An antibody Fv against a Haloarculaceae helix-turn-helix protein

The binder covers a largely polar patch of helices and connecting loops on a sigma factor-like helix-turn-helix DNA-binding protein from Haloarculaceae. All structures and binding effects described here come from computation, not measurement.

Target, possibly one domain of the protein: MSDIDIDAVLDRAGFDPEESVLTRRQAAVLALRERDLTQSTIADRFGTSRANVASIEASARENVRKARETVAVADAL

Starting Fv: VH: EVKLDETGGGLVQPGRPMKLSCVASGFTFSKLAMNWVRQSPEKGLEWVAQIQQSIFDAETYYSDSVKGRFTISRDDSKSSVYLQMNNLRAEDMGIYYCTSRVGSITYWGQGTLVTVSA VL: DVVMTQTPLSLPVSLGDQASISCRSSQSLLDDDGENSLHWYLQKPGQSPKLLIYKASNRFSGVPDRFSGSGSGTDFTLKISRVEAEDLGVYFCSQDYYDPPTFGGGTKLEIK

A model of the two together, with the target as the first chain:
Amino acid sequence: MSDIDIDAVLDRAGFDPEESVLTRRQAAVLALRERDLTQSTIADRFGTSRANVASIEASARENVRKARETVAVADAL
Amino acid sequence: EVKLDETGGGLVQPGRPMKLSCVASGFTFSKLAMNWVRQSPEKGLEWVAQIQQSIFDAETYYSDSVKGRFTISRDDSKSSVYLQMNNLRAEDMGIYYCTSRVGSITYWGQGTLVTVSA
Amino acid sequence: DVVMTQTPLSLPVSLGDQASISCRSSQSLLDDDGENSLHWYLQKPGQSPKLLIYKASNRFSGVPDRFSGSGSGTDFTLKISRVEAEDLGVYFCSQDYYDPPTFGGGTKLEIK
């Protein structure tokens, strides 16, 4: 896969940080993970630490988990 | 080829400010985090600050020894990163390097000497 | 912070000798690609650190094959098979798996 344009991916997904529980950096990391990039490959791509990418992903997935649970509860009310 | 070129070092009295600059070329500057690393005889090599790329909102991080006194910033249109150093202390003395990790490789500038003398 | 411990601090050699330098980290540097975020640099007087080996065992472009790196996890070794005058200086290991990146204290390779 050639170079991924994160801005284009997020725009096509309709990402809006004011409407989302995800920050832009969280959404970007999740988008790259969905494309099977490892945390270390993402770290290399952005010139940041592997530990930083792991922390961002963990926070992103927790936010997604909470959002899914909230929708499930609301739908069951 | 990747090049990093630091300027702005020199002699400064304790408590005074100084600003360092680094101009980068040979990579897409806006896509990468930028760092300052310093070197002294007493502490060796020591990371000072990082500024992330704009996709991470140019978020900044500092070592505890400089937090509150130093400010890192970037100007992507000039491919430049800066380090504003306020309230300089003797322990801040050393050679300051601008660094960036491009892929798996960390590149270093030639360094700029900061001397703090009473 | 991850502590990087280098031994020895000083390594006197004769030209043509083999040299071996150890670096140990307080945390594992083995990543999810099976690579180690451990790097080796040489710094000569008046110069910035110059990369020799990245990710434990990969020689950087232009580095002679007499330099080799090995190890995984927490224990790493840099080896120079036949020391030349241009190899003299201070060697540093570093890790950039964790924030902040941290550096070994250096090993001075010098003539006996």

Numbering is sequential along each chain, and binder residues are labelled heavy or light. Each mutant is made from, and compared with, the best design so far, called the parent sequence.

1. For heavy S104N, the model expects binding to fall. Heavy Ser104, in CDR-H3, hydrogen bonds to target Asp44. Asparagine could in principle do the same, but the mutant cannot be placed reliably on the target, so the cause is unclear.

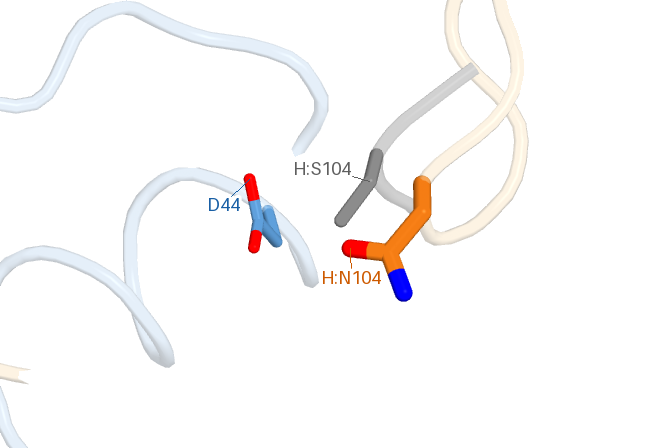
Heavy S104N beside target Asp44, with the old side chain gray, the new one orange and the target blue. In every panel, a dashed line is a polar contact in that particular model; the text follows the consensus of the predictions, so the two can differ.

2. Heavy L32M/Q53S/S104E is predicted to bind about as strongly as the parent sequence, which is retained. Heavy Met32 in CDR-H1 rests against target Arg45 and Phe46, which leucine only grazes, and heavy Asp57 gains a salt bridge to target Arg25. However, heavy Ser53 loses glutamine's bond to the target Phe46 backbone, and heavy Glu104 puts a like charge near target Asp44. Gains and losses may cancel.

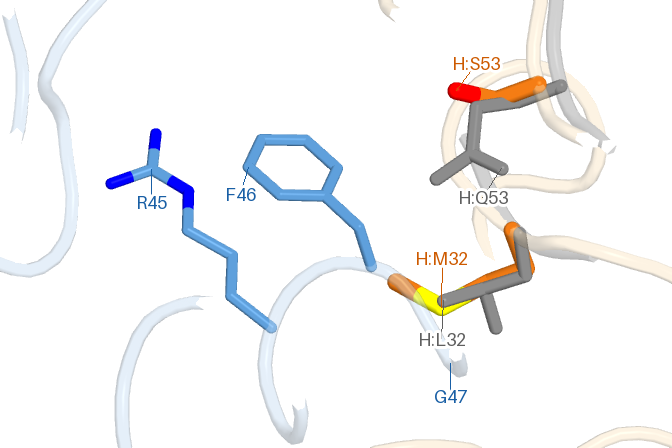
Heavy L32M/Q53S with target Arg45, Phe46 and Gly47.

3. The modelled interaction of light Y97M gains strength, and this mutant becomes the parent sequence. Like tyrosine, methionine at this CDR-L3 position lies against target Arg50 and bonds backbone to backbone with target Ala51. The unchanged contacts do not explain the gain, though a flexible side chain may fit the arginine better than a ring.

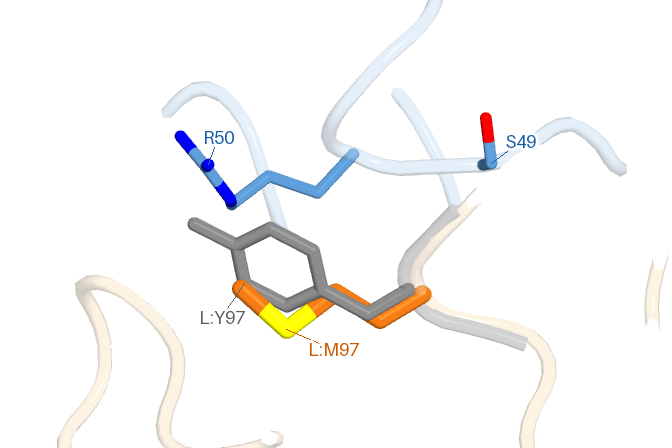
Light Y97M with target Ser49 and Arg50.

4. Light D31I/Y98N/D99Y sharply decreases predicted affinity. In the parent sequence, light Asp31 and Asp99 hydrogen bond to target Ser40 and Ser49 respectively, and light Tyr98 leans on target Ala51. The mutant has no dependable pose. Removing the serines' carboxylate partners is a plausible cause, but no change is isolated.

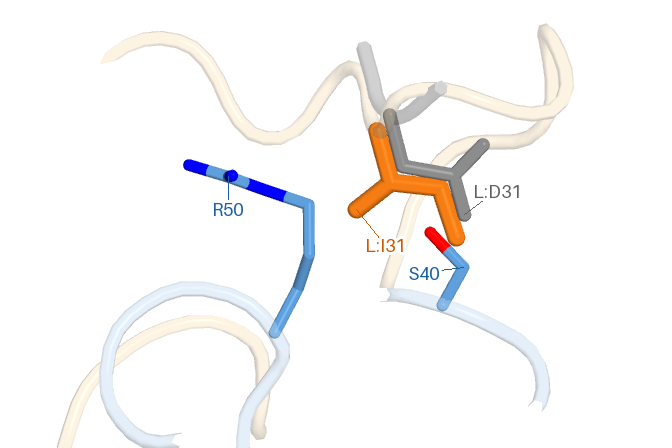
Light D31I with target Ser40 and Arg50.

5. Heavy F56I with light D32G/D96Q: the computed call is worse. The changes remove a CDR-H2 ring that packs against target Arg25 and Phe46, a CDR-L1 carboxylate that bonds to target Gln39 and Ser40, and an aspartate at the fringe of target Ser49. With the mutant's placement uncertain, the cost cannot be apportioned.

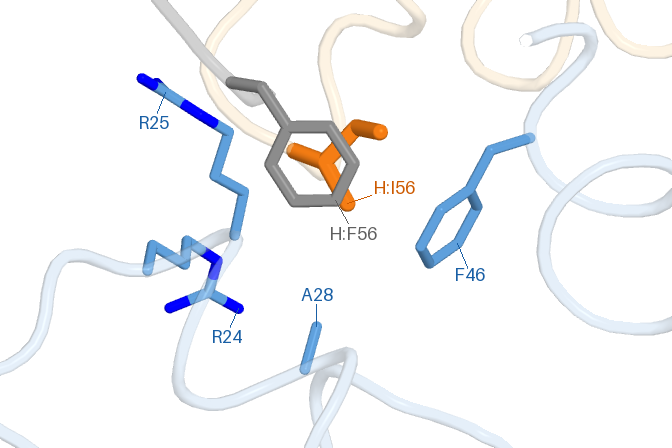
Heavy F56I with target Arg24, Arg25, Ala28 and Phe46.

6. With heavy G103L, binding is expected to weaken. Leucine, like glycine, only brushes target Asp44. Heavy Arg101 gains packing there, but heavy Gln53 loses its bond to the target Phe46 backbone. Extra bulk in CDR-H3 may shift the fit while adding little itself.

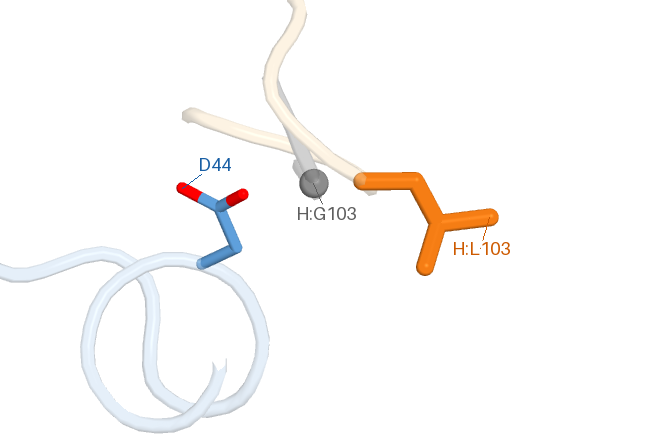
Heavy G103L with target Asp44.

7. Heavy K31W is modelled to bind less strongly than the parent sequence. Both lysine and tryptophan make only marginal contact with target Phe46 from this CDR-H1 position. The large ring finds no new packing, and the contacts leave the decline unexplained.

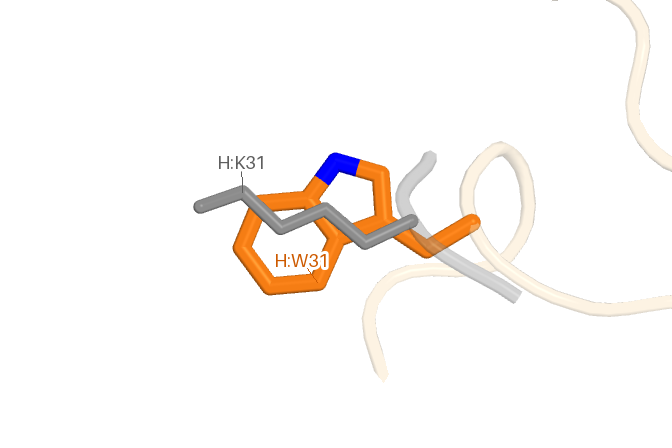
Heavy K31W, with no target residue near enough to draw.

8. The predicted interaction of light D99P loses a great deal of strength. Light Asp99 hydrogen bonds to target Ser49, and no credible pose emerges with proline. Proline lacks a polar side chain and restricts the backbone, so either the missing bond or a distorted CDR-L3 could be responsible.

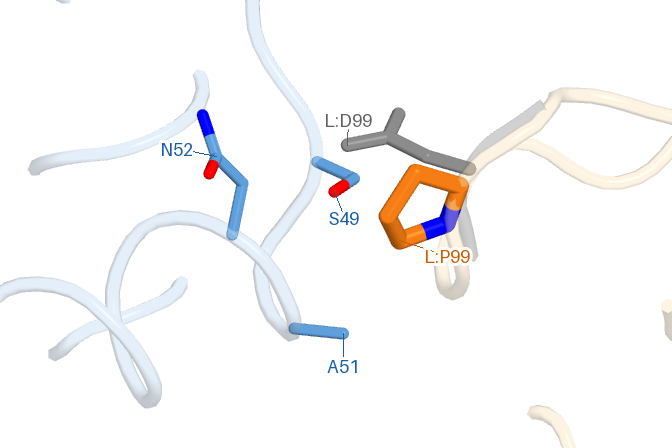
Light D99P with target Ser49, Ala51 and Asn52.

9. Heavy L32P/G103N with light D32E lowers computed affinity. Heavy Pro32 makes no lasting contact, and heavy Asn103 stays peripheral. Light Glu32 merely grazes target Gln39, giving up aspartate's bonds to target Gln39 and Ser40, and light Asp31 also lets go of that serine. Charge alone may not suffice here, though the heavy changes confound the comparison.

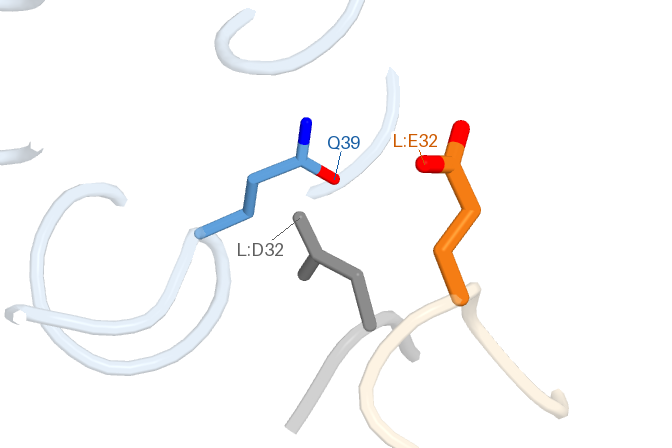
Light D32E with target Gln39, the old binder overlaid on the new pose.

10. Heavy L32M/F56P with light D32S: the prediction is far worse. No trustworthy pose is found. Heavy L32M also appears in the neutral mutant 2, so suspicion falls more on proline replacing the ring against target Arg25 and Phe46, and on serine replacing the carboxylate at target Gln39 and Ser40.

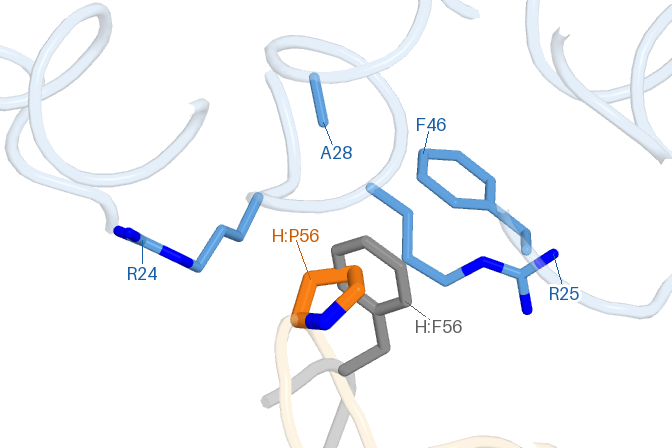
Heavy F56P overlaid on the earlier design's pose, with target Arg24, Arg25, Ala28 and Phe46.

11. For heavy L32G with light D31P/D33E, the model expects binding to drop. Heavy Gly32 loses leucine's faint contacts. Light Pro31 packs against target Arg50 instead of bonding to target Ser40. Light Glu33 still lies against target Thr38, but trades hydrogen bonds with target Thr38 and Thr41 for a backbone bond to target Ser40. The unchanged light Asp32 also loses its hydrogen bonds, suggesting that CDR-L1 works as a unit.

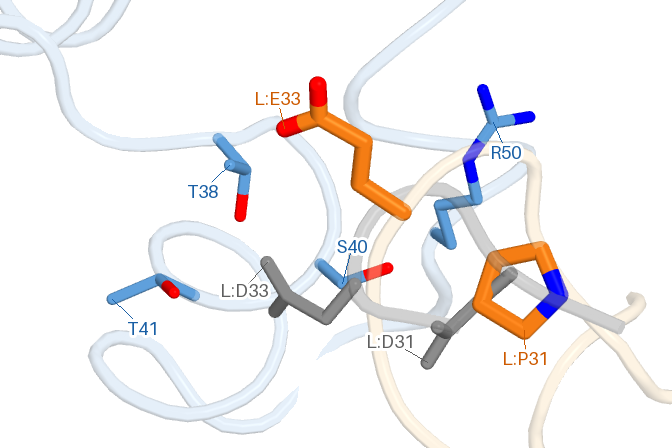
Light D31P/D33E with target Thr38, Ser40, Thr41 and Arg50.

12. Heavy R101L is predicted to bind far less strongly than the parent sequence. Heavy Arg101, in CDR-H3, forms a salt bridge with target Asp44, lies over target Gly47 and bonds to the target Thr48 backbone. Leucine offers neither the charge nor the side-chain donors, which probably explains why the mutant has no convincing pose.

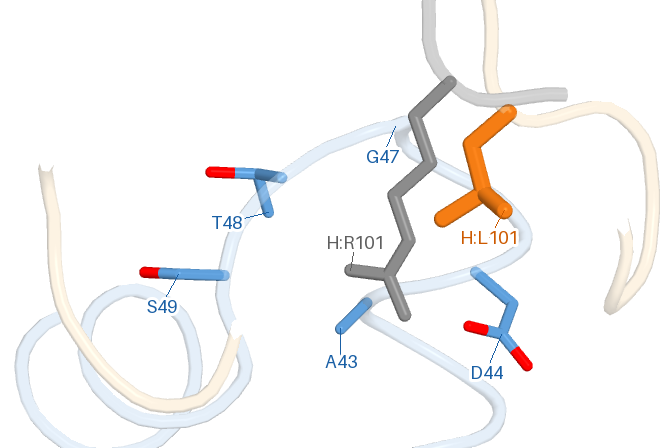
Heavy R101L with target Ala43, Asp44, Gly47, Thr48 and Ser49.

13. The computed interaction of heavy F56L/G103L with light D99T loses strength, and its geometry is uncertain. Heavy G103L is already unfavorable alone, and light Thr99 may not reproduce aspartate's bond to target Ser49. The result therefore says little about heavy Leu56 as a partner for target Arg25 and Phe46.

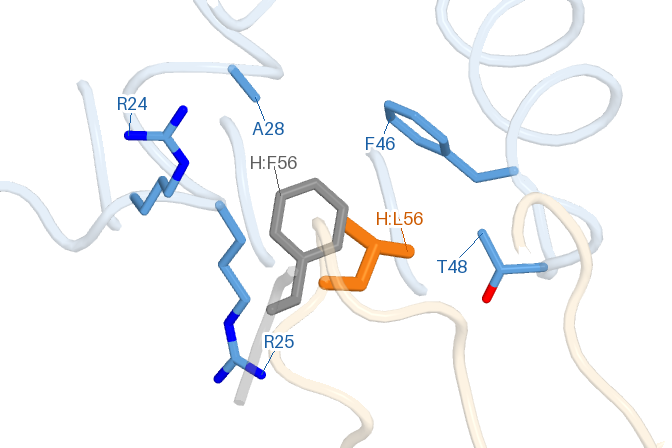
Heavy F56L with target Arg24, Arg25, Ala28, Phe46 and Thr48.

14. Heavy I55T increases predicted affinity and is carried forward. Either side chain only skims target Arg24 from CDR-H2. Elsewhere, the target Phe46 backbone exchanges its bond with heavy Gln53 for one with the heavy Ala33 backbone, and light Asp32 gains packing against target Gln39. The smaller, polar residue may help indirectly by letting the loops settle.

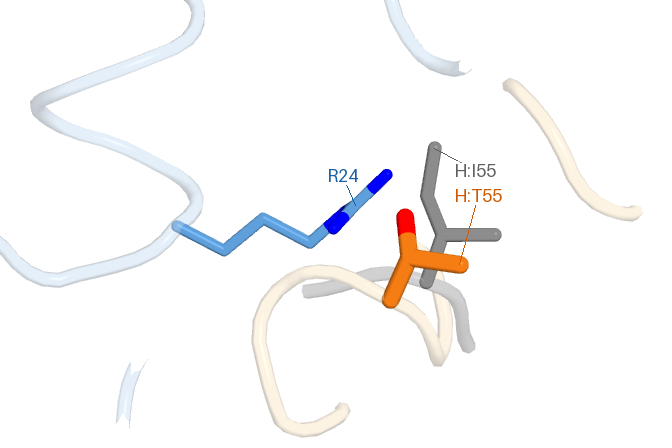
Heavy I55T with target Arg24.

15. Light D32L: the modelled call is worse. Light Asp32 bonds to the backbone of target Gln39 and Ser40 and to that serine's side chain, and forms a salt bridge with target Arg50. Leucine holds no stable contact, and the heavy chain's contacts rearrange. This lone change supports a need for aspartate at this polar site.

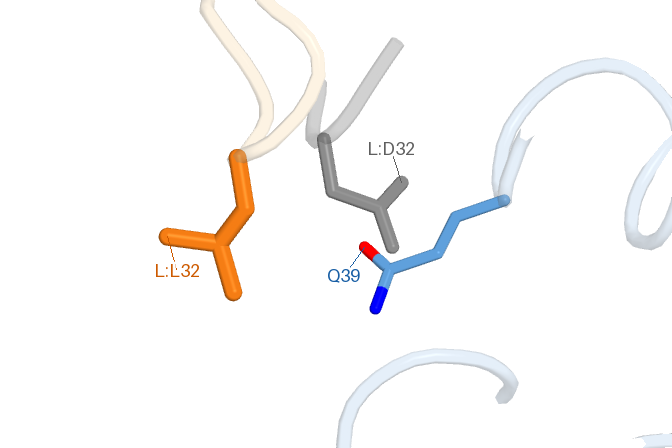
Light D32L with target Gln39, the old binder overlaid on the new pose.

16. For light M97F, binding is expected to fall. Phenylalanine keeps the contacts with target Arg50 and Ala51, but losses elsewhere include the bonds from heavy Ala33 to target Phe46 and from heavy Gln52 to target Arg25. Together with mutant 3, this suggests that a rigid ring here seats the Fv less well than methionine.

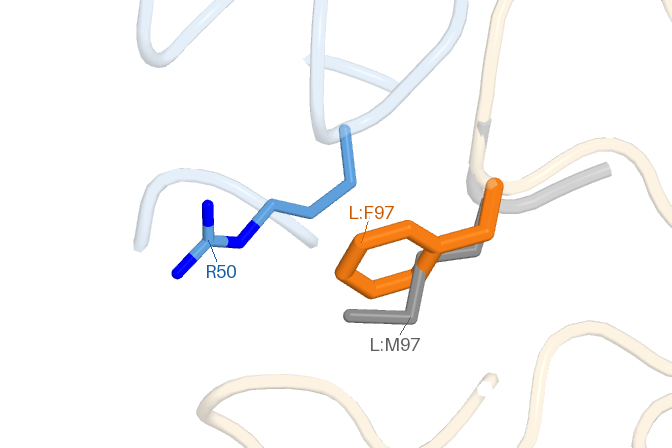
Light M97F with target Arg50.

17. Heavy Q53N is computed to bind more strongly than the parent sequence and replaces it. Both amides sit at the edge of target Phe46, but the surrounding contacts shift. Heavy Gln52 switches its bond from target Arg25 to Thr48, and heavy Thr55 gains bonds to target Asp7 and the target Arg25 backbone. These gains may outweigh the lost contacts of heavy Phe56 with target Ala28 and heavy Tyr61 with target Arg25.

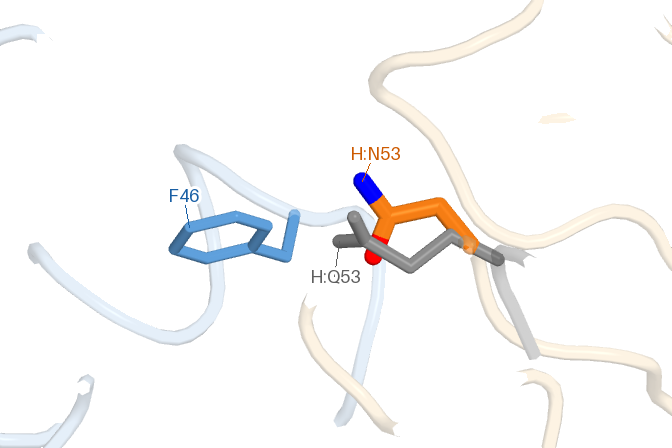
Heavy Q53N with target Phe46.

18. The predicted interaction of heavy F56L/S104H with light D33N gains strength, and all three changes are kept. Heavy Leu56 covers less surface than phenylalanine but still packs against target Arg25 and Phe46. Heavy His104 hydrogen bonds to target Asp44, which serine by now scarcely reaches. Light Asn33 preserves the bonds to target Thr38 and Thr41. Heavy Gln50 and Tyr61 gain hydrogen bonds, while heavy Asp57 and light Lys55 lose salt bridges. No single change can take the credit.

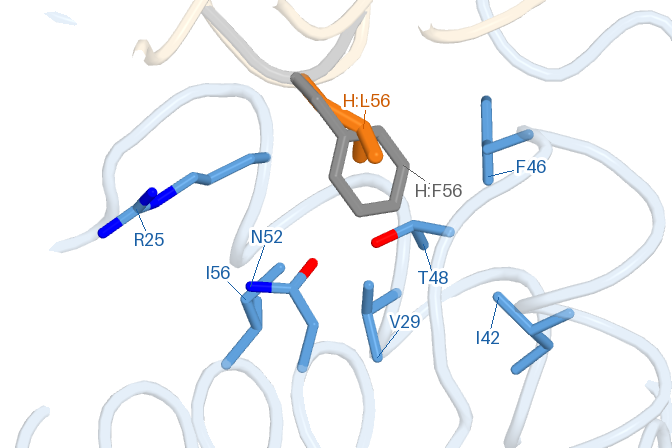
Heavy F56L with target Arg25, Val29, Ile42, Phe46, Thr48, Asn52 and Ile56.

The best design is mutant 18, which carries heavy Q53N/I55T/F56L/S104H and light D33N/Y97M. It is predicted to bind far better than the start, with a confidently modelled interface.

Final Fv: VH: EVKLDETGGGLVQPGRPMKLSCVASGFTFSKLAMNWVRQSPEKGLEWVAQIQNSTLDAETYYSDSVKGRFTISRDDSKSSVYLQMNNLRAEDMGIYYCTSRVGHITYWGQGTLVTVSA VL: DVVMTQTPLSLPVSLGDQASISCRSSQSLLDDNGENSLHWYLQKPGQSPKLLIYKASNRFSGVPDRFSGSGSGTDFTLKISRVEAEDLGVYFCSQDMYDPPTFGGGTKLEIK

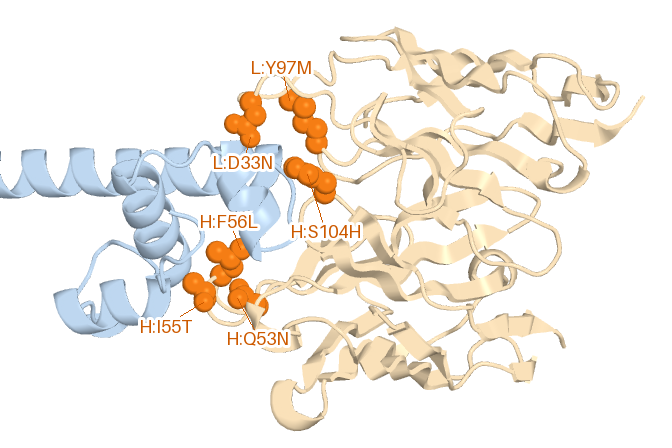
The final complex, with the target pale blue, the binder pale orange and side chains that differ from the start as orange spheres.

The predictions favor a binder that meets this surface with polar anchors: heavy Arg101 for target Asp44 and the nearby backbone, light Asp99 for target Ser49, and light Asp32 for target Gln39, Ser40 and Arg50. A single change at each lowers predicted binding. With less direct support, they favor short hydrogen-bonding residues at light 31 and 33, facing target Thr38, Ser40 and Thr41. Histidine at heavy 104 suits target Asp44 in the final combination, whereas asparagine alone fares worse than serine.

For packing, the predictions prefer methionine to an aromatic ring at light 97, against target Arg50, and accept leucines at heavy 32 and 56 around target Phe46. They favor compact polar residues, asparagine and threonine, at heavy 53 and 55. They argue against hydrophobic replacements for the anchors and against bulky nonpolar residues at heavy 31 and 103. New prolines in the contact loops also look best avoided, although only the one at light 99 is tested alone.